# Substitutions in a nanobody against nitrilotriacetate monooxygenase component B

The surface this nanobody covers on nitrilotriacetate monooxygenase component B is made of loops, short stretches of strand and the end of a helix. One part is rich in tryptophan and proline, while another carries several arginines and acidic residues. Every structure and outcome here is computed, and nothing has been measured.

Target sequence: MAAESLSPPDTAEATAPTPLRMRRVMGSFASGVTVVTGLGRDGAPAGFACQSFASVSLEPALVLFCADHRGRAWPRIRETGRFTVNILAADQTDLCGRFGSGRGRKYEDLDWEPSPWGTPSLPDVLSRVHAEVYDVHGGGDHDVVVGRVLALETVSDRPPMLFFRGGFDVGGPADALAVPDVWGWGDHWG

Starting nanobody: QVQLQESGGGLVQAGGSLRLSCTTSGFTFSPLLMSWFRQAPGEEREFVGAILGYDDKTYYADSVKGRFTISRDNAKNTFYLQMNSLKTEDTAVYYCAAQPPPPPSSRYGRPLDYWGQGTQVTVSS

Numbering is sequential along each chain, with no antibody scheme. Each step modifies the best design so far.

## Step 1: P103M

P103M, in the binder's CDR3 loop, is predicted to impair binding severely. The backbone of Pro103 hydrogen-bonds to target Arg41, and the methionine variant has no reliable placement. Proline restricts backbone rotation, so it may hold this stretch in shape.

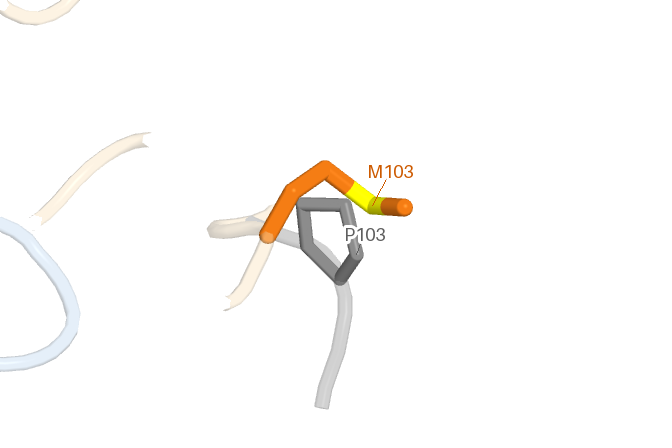
P103M is shown with the old side chain gray and the new one orange; target residues, blue in other close-ups, are too distant to draw. These views use one predicted model apiece and draw its polar contacts as dashes; the text counts only contacts that most of the models share.

## Step 2: K57Y+P104A

With K57Y+P104A, predicted affinity is lower. Lys57 in CDR2 hydrogen-bonds to the backbone of target Trp112 and lies against Trp112 and Pro114, while Pro104 in CDR3 only grazes target Arg41. The new contacts are uncertain. Tyrosine may lack lysine's flexible reach, but either substitution could be responsible.

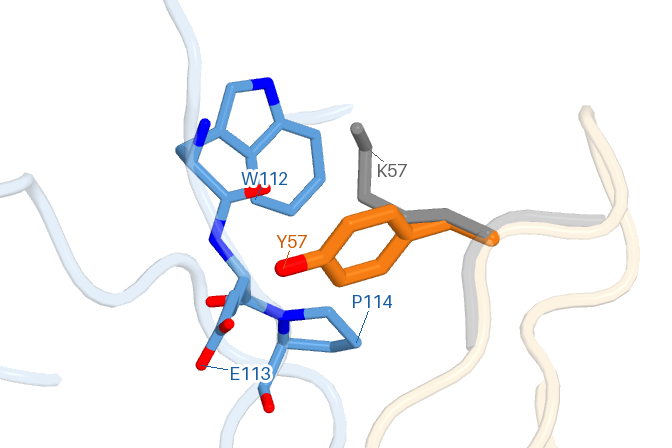
K57Y is overlaid on the earlier pose beside target Trp112, Glu113 and Pro114.

## Step 3: L32G+R107Q

L32G+R107Q is predicted to be very harmful. Leu32 in CDR1 rests on target Thr80, and Arg107 in CDR3 sits near the like-charged target Arg78. The variant cannot be placed confidently. Losing leucine's side chain may outweigh any relief from repulsion.

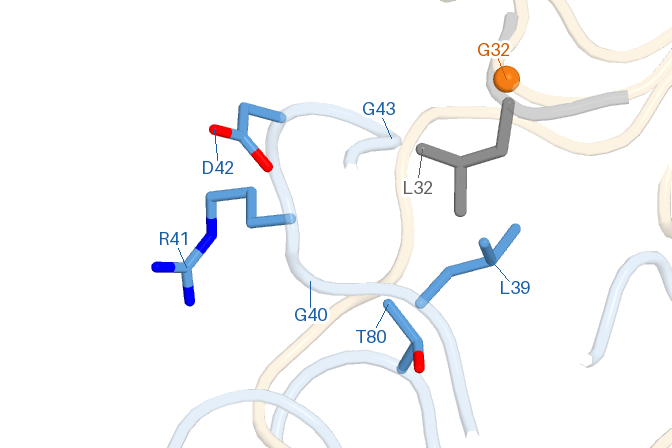
L32G is overlaid on the earlier pose near target Leu39, Arg41 and Thr80.

## Step 4: Q99L+P102T

The CDR3 pair Q99L+P102T makes the design far less likely to bind, by the model. Gln99 brushes target Arg82 and Trp117, whereas Pro102 contacts target Thr80 and hydrogen-bonds through its backbone to target Arg41. No dependable pose emerges, possibly because threonine loosens the loop.

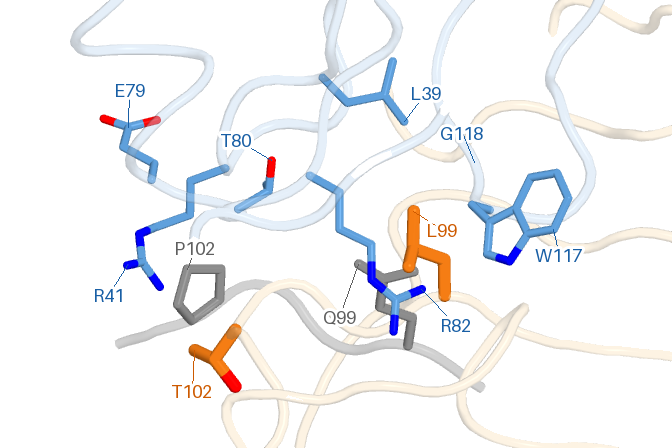
Q99L+P102T is shown with target Arg41, Thr80, Arg82 and Trp117.

## Step 5: P102R+S106E

For P102R+S106E, also in CDR3, predicted affinity is much lower. Pro102 is again replaced, along with Ser106, which scarcely reaches target Arg41. The resulting interface is unresolved. Lost rigidity or a positive charge near Arg41 could explain the drop, though the glutamate may contribute.

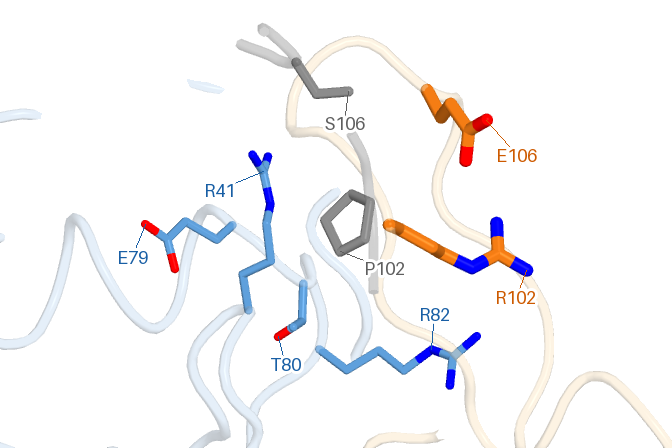
P102R+S106E is shown with target Arg41, Glu79, Thr80 and Arg82.

## Step 6: L33Y+G109E

L33Y+G109E is predicted to impair binding. Leu33 in CDR1 meets target Trp117 and Gly118, and Gly109 in CDR3 shares a backbone hydrogen bond with target Arg78. Both replacements are larger and might crowd these contacts, but there is no trustworthy pose to check.

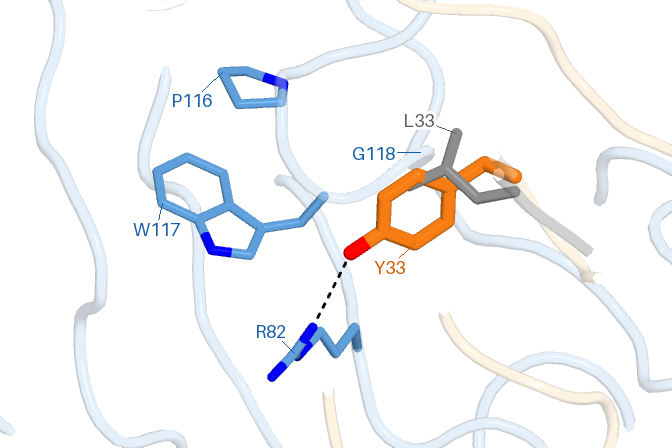
L33Y is shown with target Arg82, Pro116, Trp117 and Gly118.

## Step 7: Y59F

Y59F, in CDR2, is predicted to be harmful. Tyr59 lies across target Glu113, Pro114 and Pro116. Phenylalanine keeps the ring and drops only the hydroxyl, yet the binder's placement becomes uncertain. With no hydrogen bond seen for that hydroxyl, the contacts do not explain the loss.

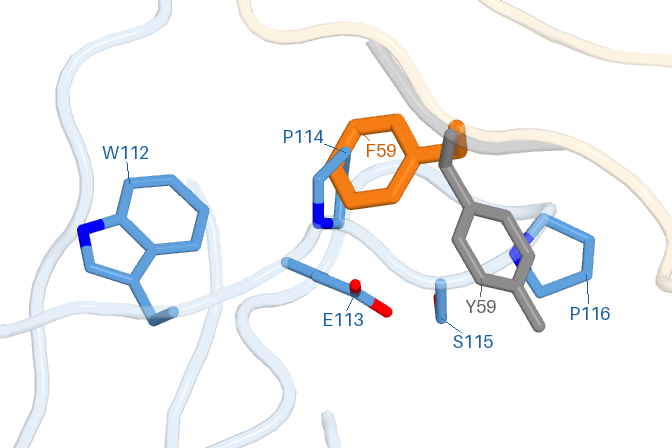
Y59F is overlaid on the earlier pose beside target Glu113, Pro114 and Pro116.

## Step 8: Y54D+D113W

Y54D+D113W gives far lower predicted affinity. Tyr54 in CDR2 covers target Gly43, Ala44 and Pro45, and Asp113 in CDR3 lightly touches target Arg82. The variant finds no convincing fit. Charge may matter at both sites, since one acid arrives near target Asp42 and another is removed near Arg82.

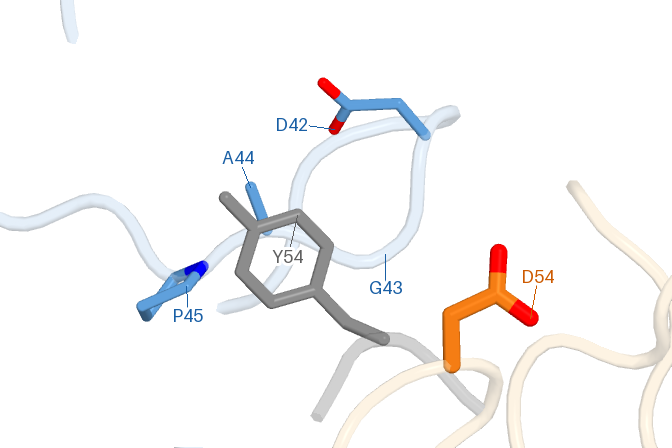
Y54D is overlaid on the earlier pose beside target Asp42 through Pro45.

## Step 9: L32Q

With L32Q, the model finds the nanobody much less likely to bind. The leucine against target Thr80 becomes a polar amide, and no clear pose remains. This lone substitution shows that binder position 32 matters, perhaps for nonpolar packing.

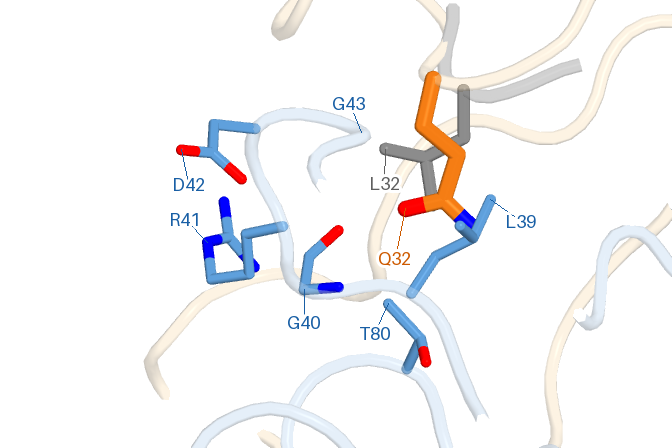
L32Q is shown with target Leu39 through Gly43 and Thr80.

## Step 10: L32R

L32R is predicted to be strongly harmful. The binder's contact with target Thr80 gives way to an undefined interface. A long, charged side chain probably replaces leucine poorly, especially with target Arg41 nearby.

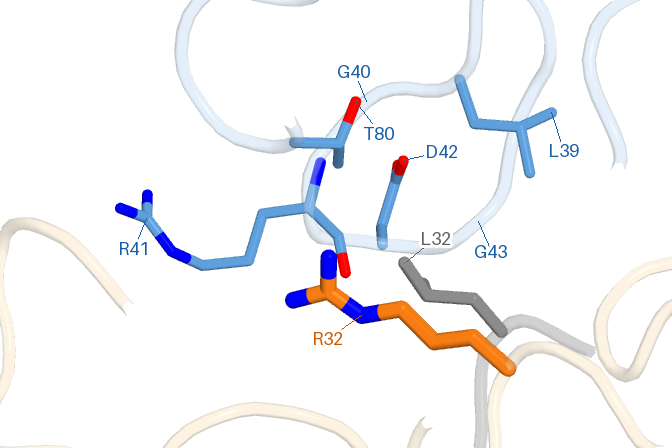
L32R is overlaid on the earlier pose near target Arg41, Asp42 and Thr80.

## Step 11: L32I+P104L

Under L32I+P104L, predicted affinity is sharply lower. Binder position 32, beside target Thr80, stays nonpolar but branches closer to the backbone, while CDR3 loses a proline near target Arg41. Without a reliable structure, side-chain shape and loop stiffness both remain possible causes.

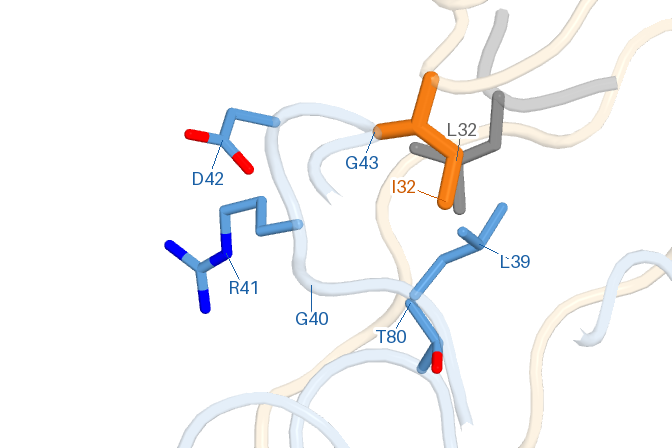
L32I is shown with target Leu39, Arg41 and Thr80.

## Step 12: P102I+P103D

P102I+P103D is predicted to impair binding greatly. Both binder prolines that hydrogen-bond to target Arg41 are replaced, and the model cannot settle on a complex. As in steps 1, 4 and 5, a more flexible CDR3 may be the cost. The starting nanobody remains the best design so far.

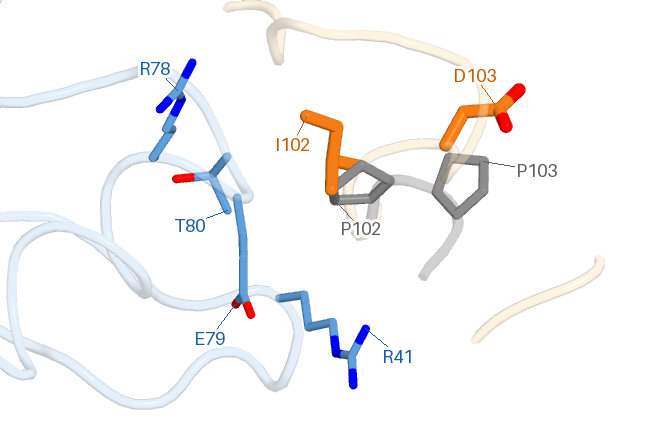
P102I+P103D is shown with target Arg41, Arg78, Glu79 and Thr80.

## Step 13: Y54S+Q99L

Y54S+Q99L is predicted to improve binding, and both substitutions are carried forward. Ser54 trades tyrosine's broad coverage for contact with target Gly43, including a hydrogen bond to its backbone. Leu99 packs against target Arg82, which glutamine only brushed.

Elsewhere, binder Arg110 gains a salt bridge to target Glu132, while binder Leu33 and Leu52 lose contact with target Trp117 and Gly118, respectively. Neither substitution can take sole credit, but tolerance of Leu99 here points to P102T as the trouble in step 4.

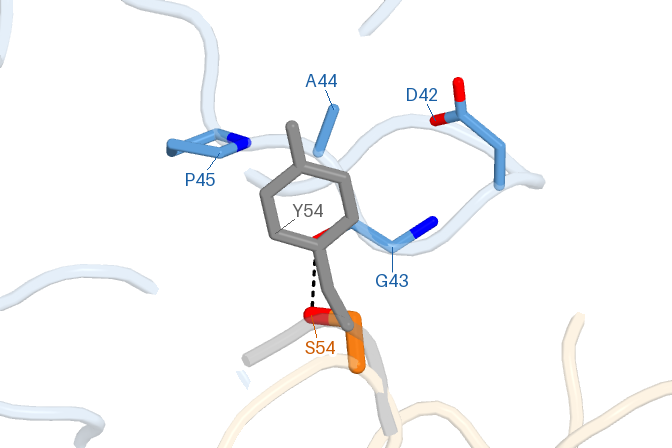
Y54S is shown with target Asp42, Gly43, Ala44 and Pro45.

## Step 14: K57L+P101D

K57L+P101D is predicted to be very harmful and is dropped. Leucine's side chain cannot reproduce the hydrogen bond from Lys57 to target Trp112. Pro101 in CDR3 leans on target Arg41, and although aspartate might attract that residue, the variant has no credible pose. Either loss could matter.

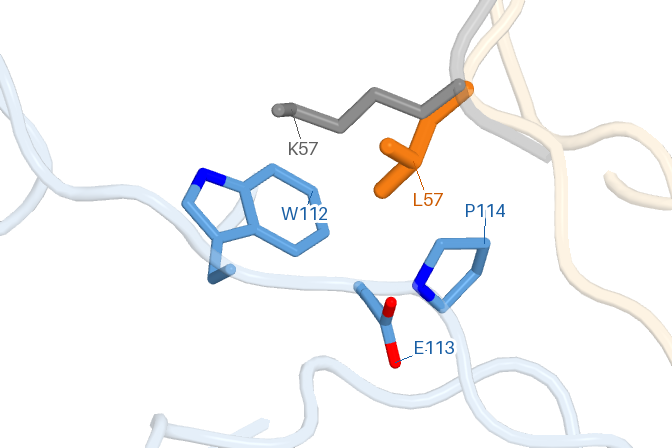
K57L is overlaid on the earlier pose beside target Trp112, Glu113 and Pro114.

## Step 15: R107K+P111A

With R107K+P111A in CDR3, predicted affinity is higher, and both are kept. Pro111 rests against target Arg82, whereas Ala111 hydrogen-bonds through its backbone to Arg82 and to the backbone of target Thr80. Alanine has the amide hydrogen that proline lacks, which may allow this pairing. Neither Arg107 nor Lys107 holds a steady target contact, so alanine is the likelier contributor, though it is not tested alone.

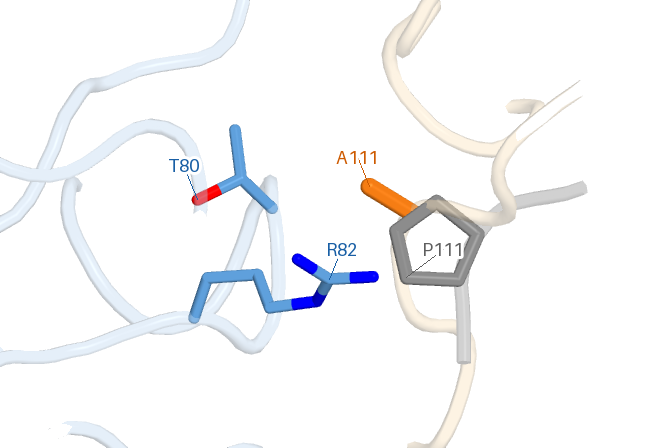
P111A is shown with target Thr80 and Arg82.

## Step 16: S54R

S54R is predicted to be helpful and joins the best design so far. Where serine bonds to the backbone of target Gly43, arginine forms a salt bridge with target Asp42, hydrogen-bonds to its backbone and lies along Gly43 and Ala44. Length and complementary charge probably suit this loop, consistent with the poor showing of the aspartate variant in step 8.

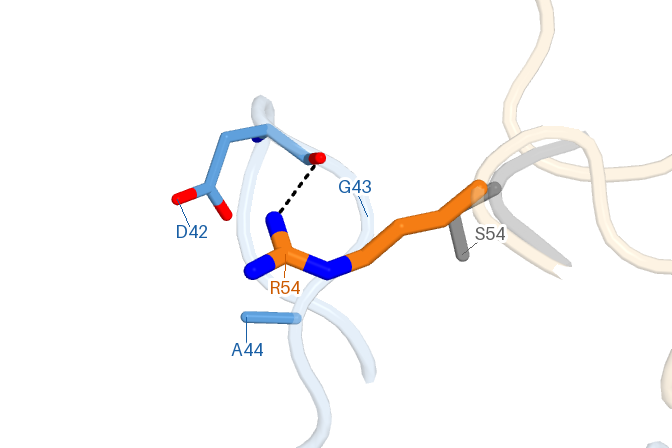
S54R is shown with target Asp42, Gly43 and Ala44.

## Step 17: Y108P

Y108P, in CDR3, is predicted to be harmless but brings no gain, so tyrosine stays. Tyr108 touches target Arg78 and Val136, while proline reaches only Arg78. The Val136 contact may add little, or proline's stiffness may compensate.

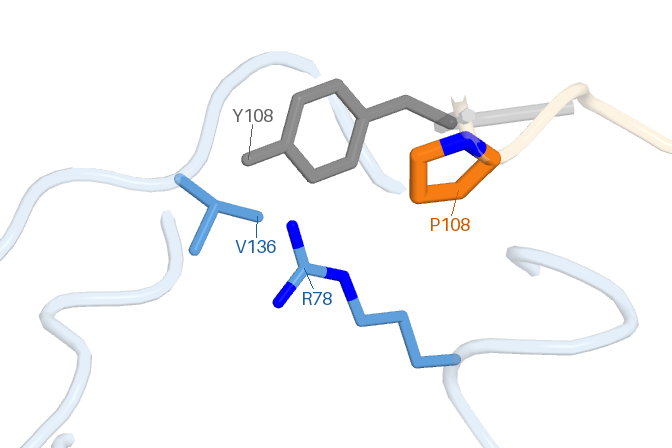
Y108P is shown with target Arg78 and Val136.

## The final design

The best design overall comes from step 16 and carries Y54R+Q99L+R107K+P111A. Its predicted affinity is far higher than at the start, and its interface is modelled with confidence.

Final sequence: QVQLQESGGGLVQAGGSLRLSCTTSGFTFSPLLMSWFRQAPGEEREFVGAILGRDDKTYYADSVKGRFTISRDNAKNTFYLQMNSLKTEDTAVYYCAALPPPPPSSKYGRALDYWGQGTQVTVSS

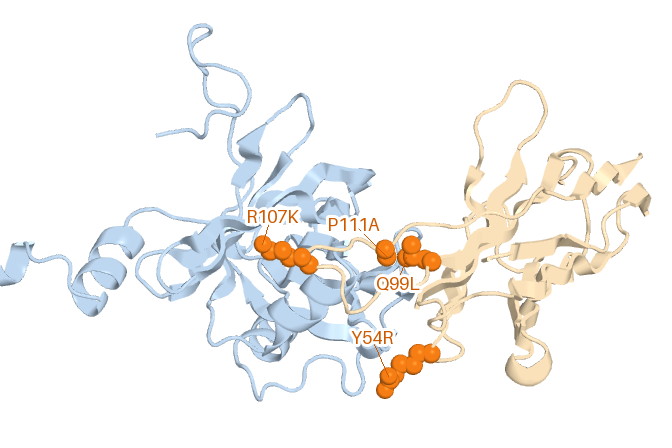
The final complex shows the target in pale blue, the binder in pale orange and side chains that differ from the start as orange spheres.

## What this target wants from a binder

Along the target's Trp112 to Gly118 stretch, the predictions favor nonpolar and aromatic cover from binder Leu33, Phe47, Leu52 and Tyr59, with Lys57 supplying a hydrogen bond. Target Thr80 is best served by leucine at binder position 32, and target Asp42 by a long, positive side chain at position 54.

In CDR3, they favor keeping Pro101 through Pro104 beside target Arg41. Target Arg82 is met by nonpolar Leu99, the backbone of small Ala111 and a salt bridge from Asp113, while binder Arg110 pairs with target Glu132. Binder position 108 accepts tyrosine or proline.

The predictions argue against polar residues at binder position 32, phenylalanine at 59 and breaking the proline run. An acid at 54 and replacement of Lys57 also look unfavorable, though that evidence comes only from paired substitutions.